Engineer: Here are the starting nanobody and its target, the Pseudomonas alginate biosynthesis protein AlgF.

Target: MAEPPFKNKQKALVRVQNLSGSKLTLKTADGKTDVVKDVGPQSHGDREINPVKVNLALFDGSKKVSDLKPLTLARGEVVCLYVTGSGGKLAPVWVKRPVKAD

Starting binder: QVQLVQSGGGLVQAGGSLRLSCAASVRISSIYFMGWYRQAPGKQRELVADISIDGVINYADSGKGRFTISRDNAKNTVYLQMNRLKPEDTAVYYCHADLHRVLPLKAWGQGTQVTVSS

This is the structural model for those sequences.
């Protein structure tokens, strides 16, 4: 099966684009829920999530390495987290981008 | 685990009405999204309507203006009132509950056949 498309437009899609050197997991900020697990360096991962306000954080294993700005997702919305920087100072940025064929 | 028990449904003439019910085994005031999907033969399961824990209602276009979702927290039940039914509304209707705020981890009801004759 090709790259999984956004299956349910009544939900939202989160992508992590990991341009850092660390393997990272996007979790809820309390660390209890993996949202996008094990995104290697120079790699990406996707997850369909509910269209709600979320507080997310980046983790290296069990260690929280970056809290992120709160994010509110609408139905049909695609948001990408671009992660740059290095182990001691990551620079994550949320960008709202549709998945397009263009 | 959350159990969803559906009732209602059946055969109705076009233009008629049906009311579907879905009772949950837990307090629905703690369920993050609850609502209805449907699946016609050979088609993918599609959302019909849902209601969030905060009471925000969403309708898919296919039933908008004809279907009404509501909930009764005291009875742990969600209802789908379907008016002005059309043959294309014929499907198995599934109640669902999203048990996690962030991840769409769904519990499903057993399904209820709705058949709309022309």
């Amino acid at each position: 099966m090709a790259e999984p498309p956004f299956k349910n437009k009544q939900k939202a899609l989160v992508r992590v684009q990991n341009l850092s050197g660390s393997k990272l997991t996007l979790k809820t900020a309390d660390g209890k829920t993996d949202v996008v697990k094990d995104v290697g360096p120079q790699s990406h991962g996707d997850r369909e999530i509910n269209p709600v306000k979320v507080n997310l954080a980046l983790f290296d294993g069990s260690k929280k390495v970056s809290d992120l700005k709160p994010l509110t997702l609408a139905r049909g919305e695609v948001v990408c987290l671009y992660v740059t920087g290095s182990g001691g100072k990551l620079a994550p940025v949320w960008v709202k981008r549709p998945v397009k064929a263009d | 685990q959350v159990q969803l028990v559906q009732s209602g449904g059946g055969l109705v003439q076009a233009g008629g009405s049906l009311r579907l019910s879905c009772a949950a085994s837990v307090r629905i005031s703690s369920i993050y999204f609850m609502g209805w999907y449907r699946q016609a033969p050979g088609k993918q399961r599609e959302l019909v309507a849902d209601i969030s824990i905060d009471g925000v209602i969403n309708y898919a276009d296919s039933g908008k203006g004809r279907f009404t979702i509501s909930r009764d927290n005291a009875k742990n039940t969600v209802y789908l009132q379907m008016n002005r039914l059309k043959p294309e509304d014929t499907a198995v209707y599934y109640c669902h509950a999203d048990l996690h705020r962030v991840l769409p981890l769904k519990a499903w009801g057993q399904g209820t056949q709705v058949t709309v004759s022309s």

How does the design sit?

Analyst: All structures and outcomes here are computed rather than measured, with each swap judged by how a model scores the predicted interface. Numbering is sequential along each chain, not by an antibody scheme.

The binder's CDR3 makes most of the contact. From His100 to Leu103, its backbone hydrogen-bonds with target Asn50, while Val102 and Pro104 rest against target Ile49 and its neighbors. Binder Asp98 forms a salt bridge with target Lys11, and binder Lys106 lies nearby. In CDR1, Phe33 covers target Asn50, Pro51 and Val52. In CDR2, Asp50 and Asn58 meet target Arg75. Framework residues Tyr37 and Leu47 touch target Asn8 and Gln10, respectively.

Engineer: Call the best design so far the template, with each variant built on it and compared with it. What does the swap V102A do?

Analyst: It ranks far lower. Binder Val102 packs against target Ile49 and Val54 and shares a backbone hydrogen bond with target Asn50. With alanine, the model cannot place the binder reliably. A lone methyl group probably covers too little of that hydrophobic patch.

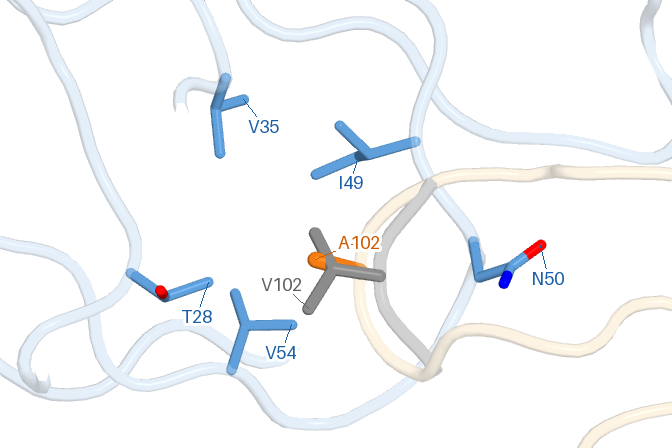
V102A near target Ile49, Asn50 and Val54, with the old side chain gray, the new one orange and target residues blue. These views use one predicted model apiece and draw its polar contacts as dashes; the text goes by what most predictions agree on, which may be fewer bonds.

Engineer: And V102I at the same position?

Analyst: It scores about level with the template, which stays as it is. Isoleucine keeps the packing on target Ile49 and Val54 and the backbone bond to target Asn50, though binder His100 loses its hydrogen bond to target Thr33. Either branched hydrophobic side chain seems to serve.

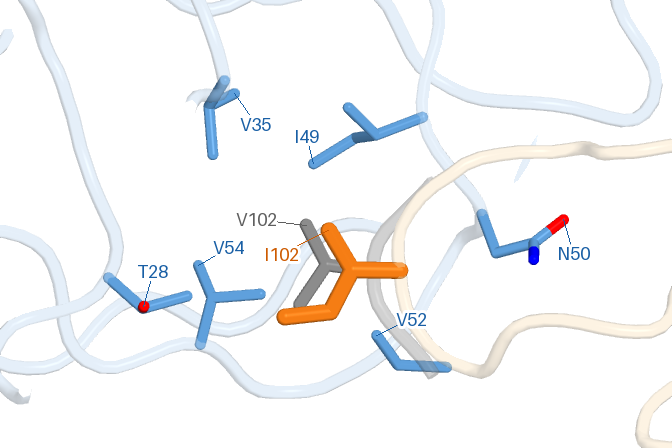
V102I beside target Ile49, Asn50 and Val54.

Engineer: What about F33W in CDR1?

Analyst: That variant is inferior by the score. Binder Phe33 sits against target Asn50, Pro51 and Val52, whereas tryptophan only grazes those residues and target Arg75. The larger ring apparently cannot settle as closely onto this loop.

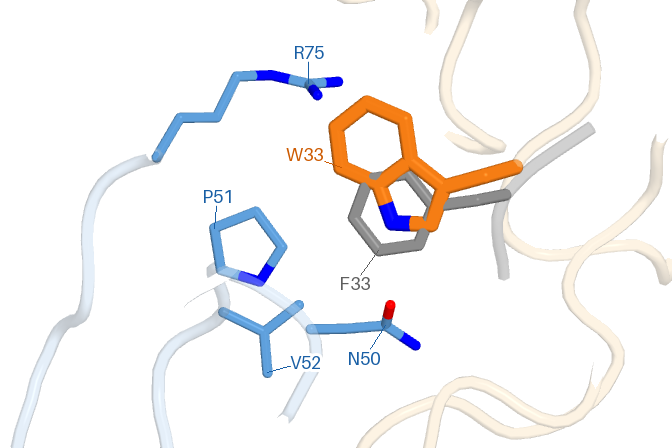
F33W with target Asn50, Pro51, Val52 and Arg75.

Engineer: How does N58Q in CDR2 fare?

Analyst: It ranks worse. Binder Asn58 hydrogen-bonds to target Gln10 and lies against target Arg75. Glutamine, one carbon longer, stays against Arg75 and bonds to it instead of Gln10. The shorter amide may simply fit better between the two.

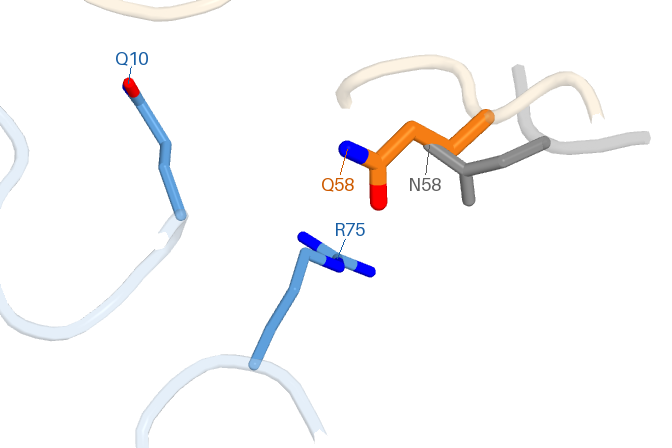
N58Q with target Gln10 and Arg75.

Engineer: Suppose R101E and V102I go in together.

Analyst: The pair scores below the template. Binder Ile102 keeps valine's contacts, and Glu101 keeps the backbone bond to target Asn50. What disappears is Arg101's packing on target Val52 and its hydrogen bond to the backbone of target Lys53. Since V102I alone is neutral, R101E is the likely cause. Glutamate is shorter and cannot donate a hydrogen bond as arginine does.

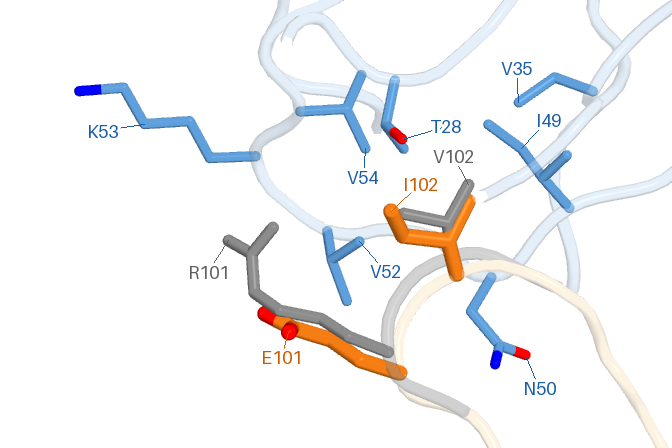
R101E and V102I near target Ile49, Asn50, Val52, Lys53 and Val54.

Engineer: What happens with P104Y?

Analyst: This one ranks much worse. Binder Pro104 nestles against target Lys11, Glu48 and Ile49, and with tyrosine no dependable pose emerges. Proline is compact and restricts the backbone, so the swap may spoil both the local fit and the shape of CDR3.

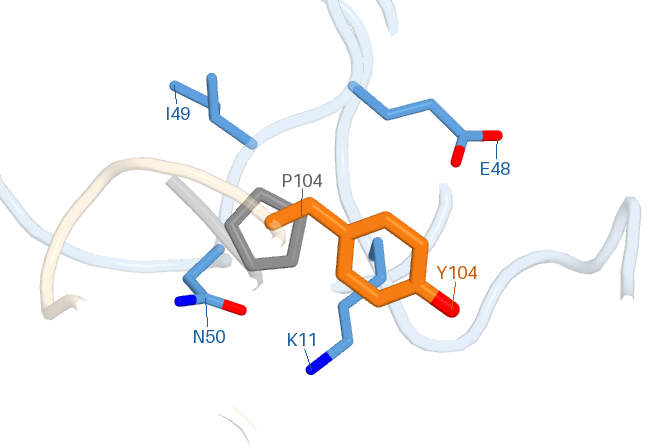
P104Y with target Lys11, Glu48, Ile49 and Asn50.

Engineer: And the charge reversal K106E?

Analyst: It ranks higher and becomes the template. Binder Lys106 puts a positive charge close to target Lys11, and glutamate turns that likely repulsion into a salt bridge. Binder Asp98 also gains a hydrogen bond to target Asn50. Meanwhile, binder Asn58 loses its bond to target Gln10, and binder His100 loses both bond and packing with target Thr33. The improved charge pairing appears to outweigh those losses.

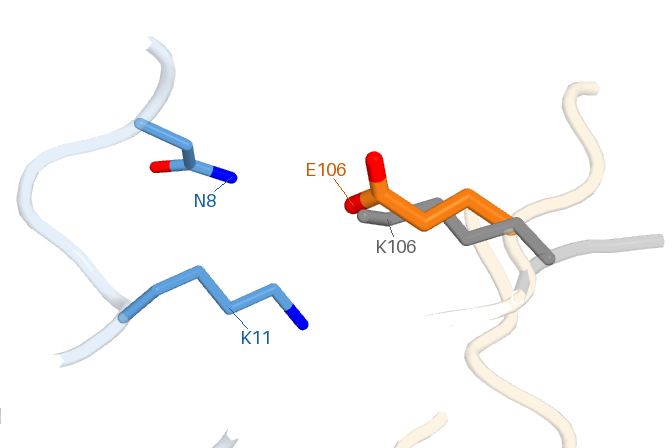
K106E near target Asn8 and Lys11.

Engineer: With Glu106 in place, what does D50E do?

Analyst: The variant scores below the new template. Binder residue 50 forms a salt bridge with target Arg75 either way, but binder Phe33 comes off target Pro51 and binder Asn58 comes off Arg75. Accommodating the longer acid plausibly disturbs its neighbors, so length seems to matter as well as charge.

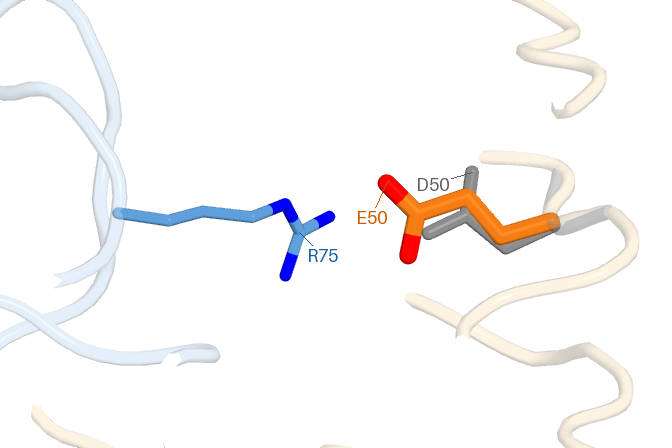
D50E with target Arg75, the old binder laid onto the new pose.

Engineer: What about M34I combined with V102I?

Analyst: Together they are superior by the score, and both enter the template. Binder residue 34, in CDR1, has no consistent target contact as methionine or isoleucine. Binder Ile102 retains the backbone bond to target Asn50 and the packing on Val54, but no longer packs on Ile49. These contacts do not explain the gain. Position 34 usually points into a nanobody's core, so an indirect effect is possible, but neither swap appears alone on this template and the credit stays with the pair.

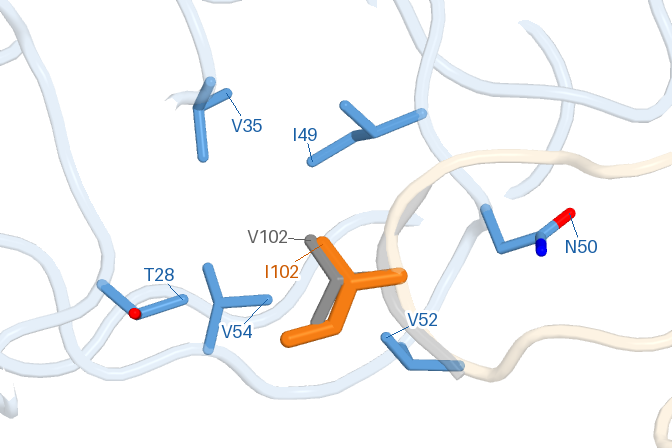
V102I with target Ile49, Asn50, Val52 and Val54.

Engineer: How does H100W compare with that design?

Analyst: It ranks far lower. Binder residue 100 holds its backbone bond to target Asn50 with either side chain, and the only contact lost is binder Tyr37's packing on target Asn8. That hardly accounts for so large a drop. The bulky ring might disturb CDR3 itself, but that is a guess.

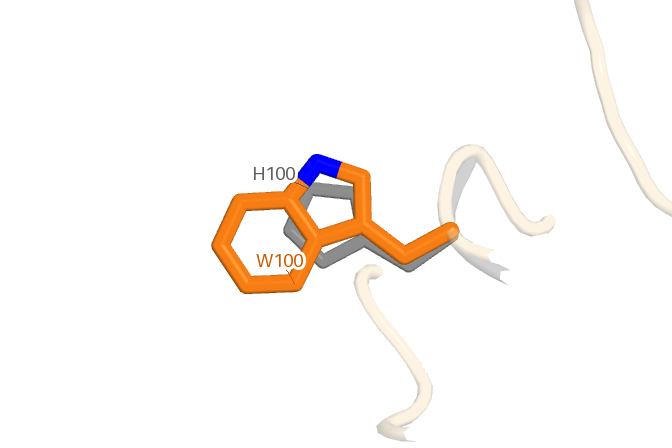
H100W, with no target residue close enough to be drawn.

Engineer: What do R101L and I102S do as a pair?

Analyst: They rank worse, and the pose moves. Binder Arg101's contacts with target Val52 and Lys53 vanish. Leu101 takes over the role of position 102, packing on target Ile49 and Val54 and pairing backbones with Asn50. Binder Ser102 instead hydrogen-bonds with the backbone of target Asp34 and with target Arg47, which it also rests against.

Binder Tyr32 gains packing on target Asn50 and Val52, and binder Phe33 on Val52, but binder Tyr37 lets go of target Asn8 and Gln10. The loop seems to slip by one residue, keeping the hydrophobic patch covered at the expense of framework contact.

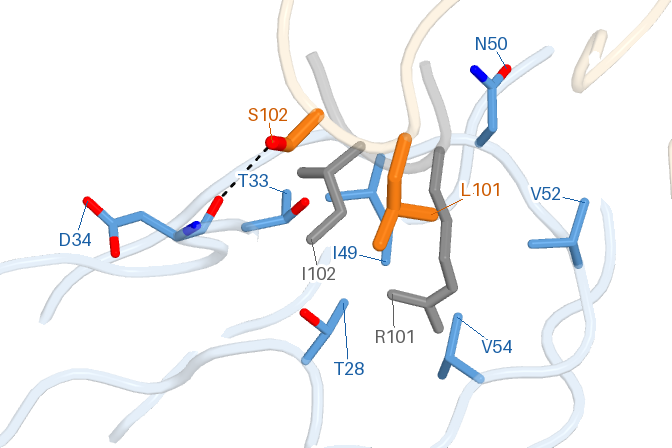
R101L and I102S near target Asp34, Ile49, Asn50 and Val54, the old binder laid onto the new pose.

Engineer: And D98S, near the start of CDR3?

Analyst: It scores far below the template. Binder Asp98 links two parts of the target, with a salt bridge to Lys11 and a hydrogen bond to Asn50. Serine offers only a hydrogen bond to Lys11. Binder Phe33 gains packing on target Val52, but binder Tyr37, Leu103 and Pro104 lose theirs on target Asn8, Arg47 and Lys11, respectively. The carboxylate probably anchors the surrounding interface.

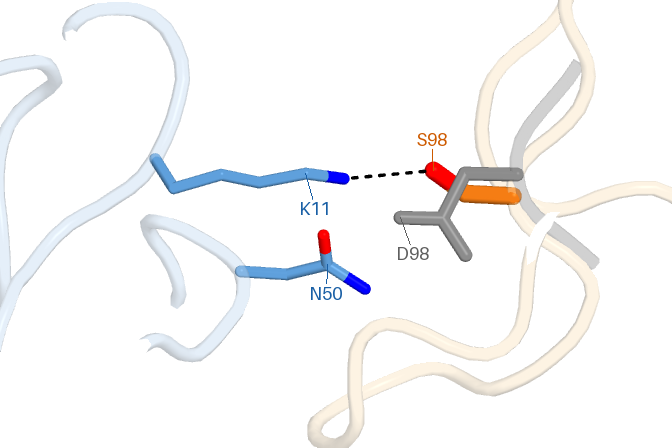
D98S with target Lys11 and Asn50.

Engineer: What does F33E give?

Analyst: A lower rank, with a displaced pose. Binder Phe33 lies on target Asn50 and Pro51, while glutamate leaves them for a salt bridge with target Lys7. Binder Asp50 and Leu47 also engage Lys7, and binder Asp98 pairs with target Lys9. Binder Tyr37 loses target Asn8 and Gln10. The new salt bridges apparently do not make up for the lost aromatic contacts.

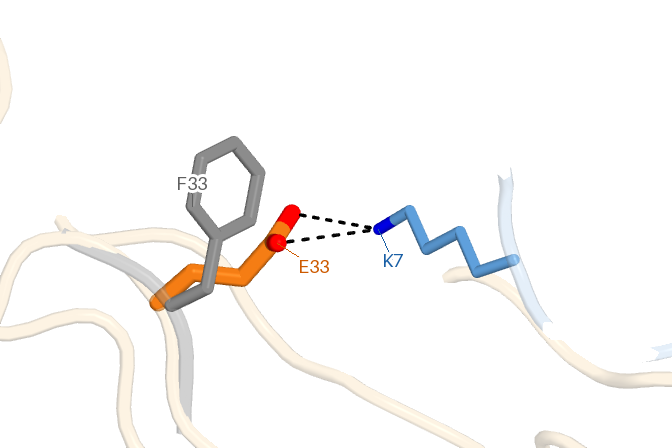
F33E with target Lys7, the old binder laid onto the new pose.

Engineer: How about F33N with R101D?

Analyst: That combination is far inferior by the score, and the model finds no convincing placement. It removes binder Phe33's ring from target Asn50 and Pro51, along with the long Arg101 side chain that reaches target Val52 and Lys53. Short polar residues probably cover this loop poorly, though the two effects cannot be separated.

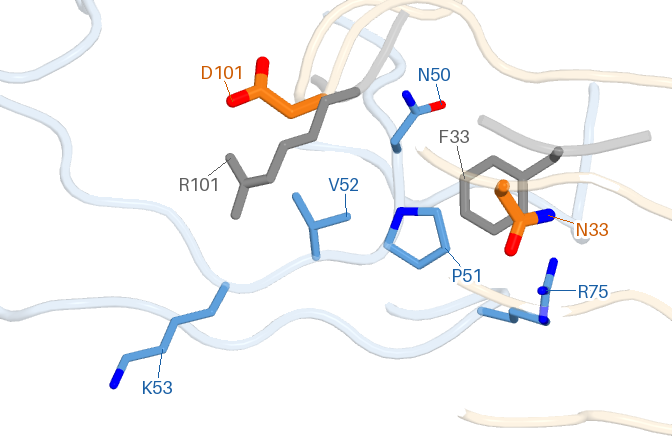
F33N and R101D near target Asn50, Pro51, Val52, Lys53 and Arg75.

Engineer: And N58D with R101M?

Analyst: The variant ranks much lower, with its pose unresolved. In the template, binder Asn58 rests on target Arg75, and binder Arg101 contacts target Asn50, Val52 and Lys53. Methionine's side chain cannot donate the hydrogen bond to the Lys53 backbone. Aspartate might look suited to Arg75, but it adds negative charge near binder Asp50, already that arginine's partner. Either swap, or both, could be responsible.

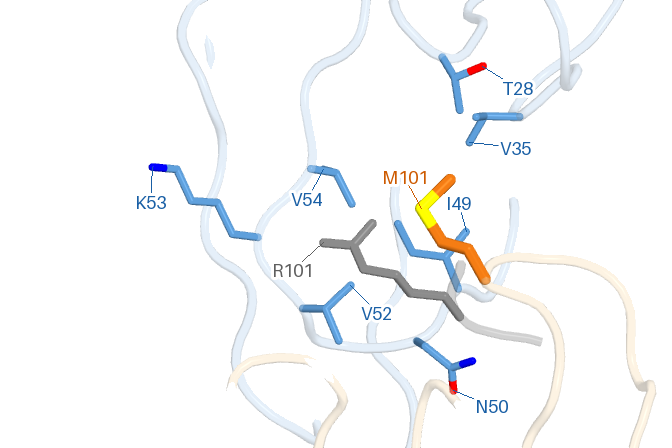
R101M near target Asn50, Val52, Lys53 and Val54.

Engineer: What if F33N is paired with I102S?

Analyst: It ranks far worse, and no trustworthy pose forms. Binder Phe33 on target Asn50 and Pro51, and binder Ile102 on target Val54, both give way to small polar residues. Unlike the other serine variant, this one has no leucine at 101 to stand in. Lost hydrophobic packing is a reasonable explanation, without singling out either swap.

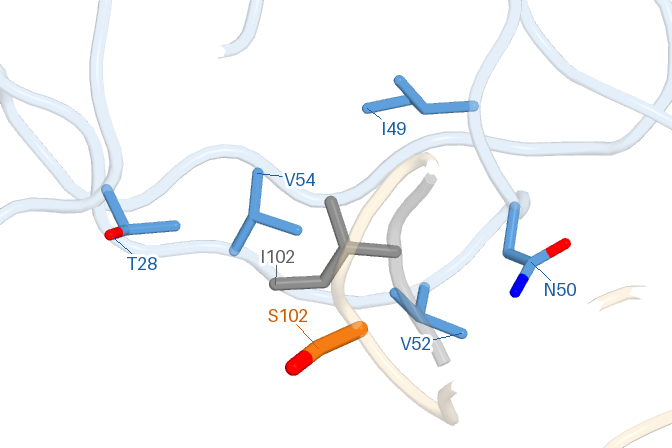
I102S with target Ile49, Asn50, Val52 and Val54.

Engineer: What does P104N do?

Analyst: It scores far below the template. Binder Asn104 hydrogen-bonds to target Lys11 and Glu48 and still rests on Lys11, but lacks proline's packing on Glu48 and Ile49. Binder Leu103 gains a backbone bond to target Asn50, while binder Phe33, Tyr37 and Asn58 lose packing on target Pro51, Asn8 and Arg75, respectively. As with tyrosine, the loss of proline's shape and rigidity may be what matters.

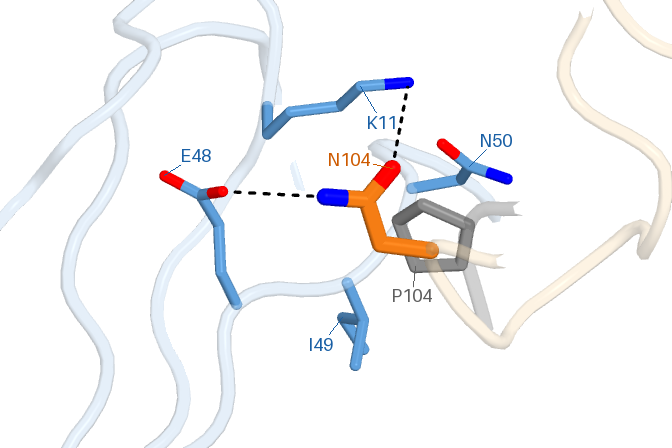
P104N with target Lys11, Glu48, Ile49 and Asn50.

Engineer: Which design comes out best overall?

Analyst: The template carrying M34I, V102I and K106E. It ranks far above the starting design, although its predicted interface is only moderately confident.

Final binder: QVQLVQSGGGLVQAGGSLRLSCAASVRISSIYFIGWYRQAPGKQRELVADISIDGVINYADSGKGRFTISRDNAKNTVYLQMNRLKPEDTAVYYCHADLHRILPLEAWGQGTQVTVSS

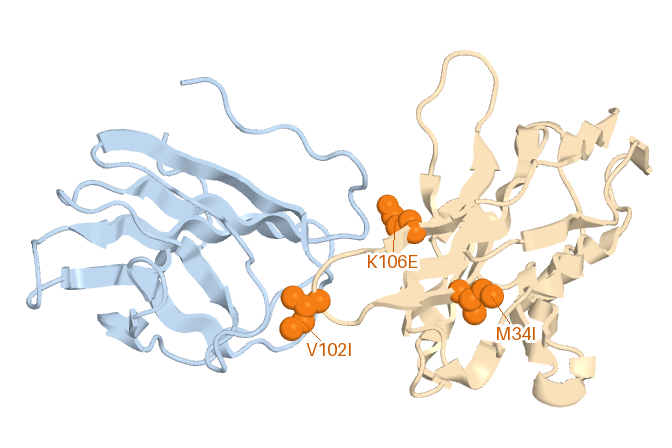
The whole final complex, with the target pale blue, the binder pale orange and the side chains that differ from the start as orange spheres.

Engineer: So what does this target want from a binder?

Analyst: The predictions favor a CDR3 whose backbone runs along target Asn50, with acidic residues at binder positions 98 and 106 facing target Lys11. They favor arginine at 101 to reach target Val52 and Lys53, a branched hydrophobic residue at 102 against target Val54, and proline at 104 against target Lys11, Glu48 and Ile49.

Outside CDR3, they favor binder Phe33 over target Asn50 and Pro51, and the short side chains of binder Asp50 and Asn58 at target Arg75. Binder Ile34 is supported only in company with Ile102. Binder Tyr37, Leu47 and Leu103 also contact the target, but no variant tests them.

The predictions disfavor lysine at binder position 106, tryptophan at 33 or 100, longer side chains at 50 or 58, and shrinking 102. They also disfavor giving up the charge at 98 or trading close packing for polar contacts, since a new hydrogen bond or salt bridge often comes with a lower rank here.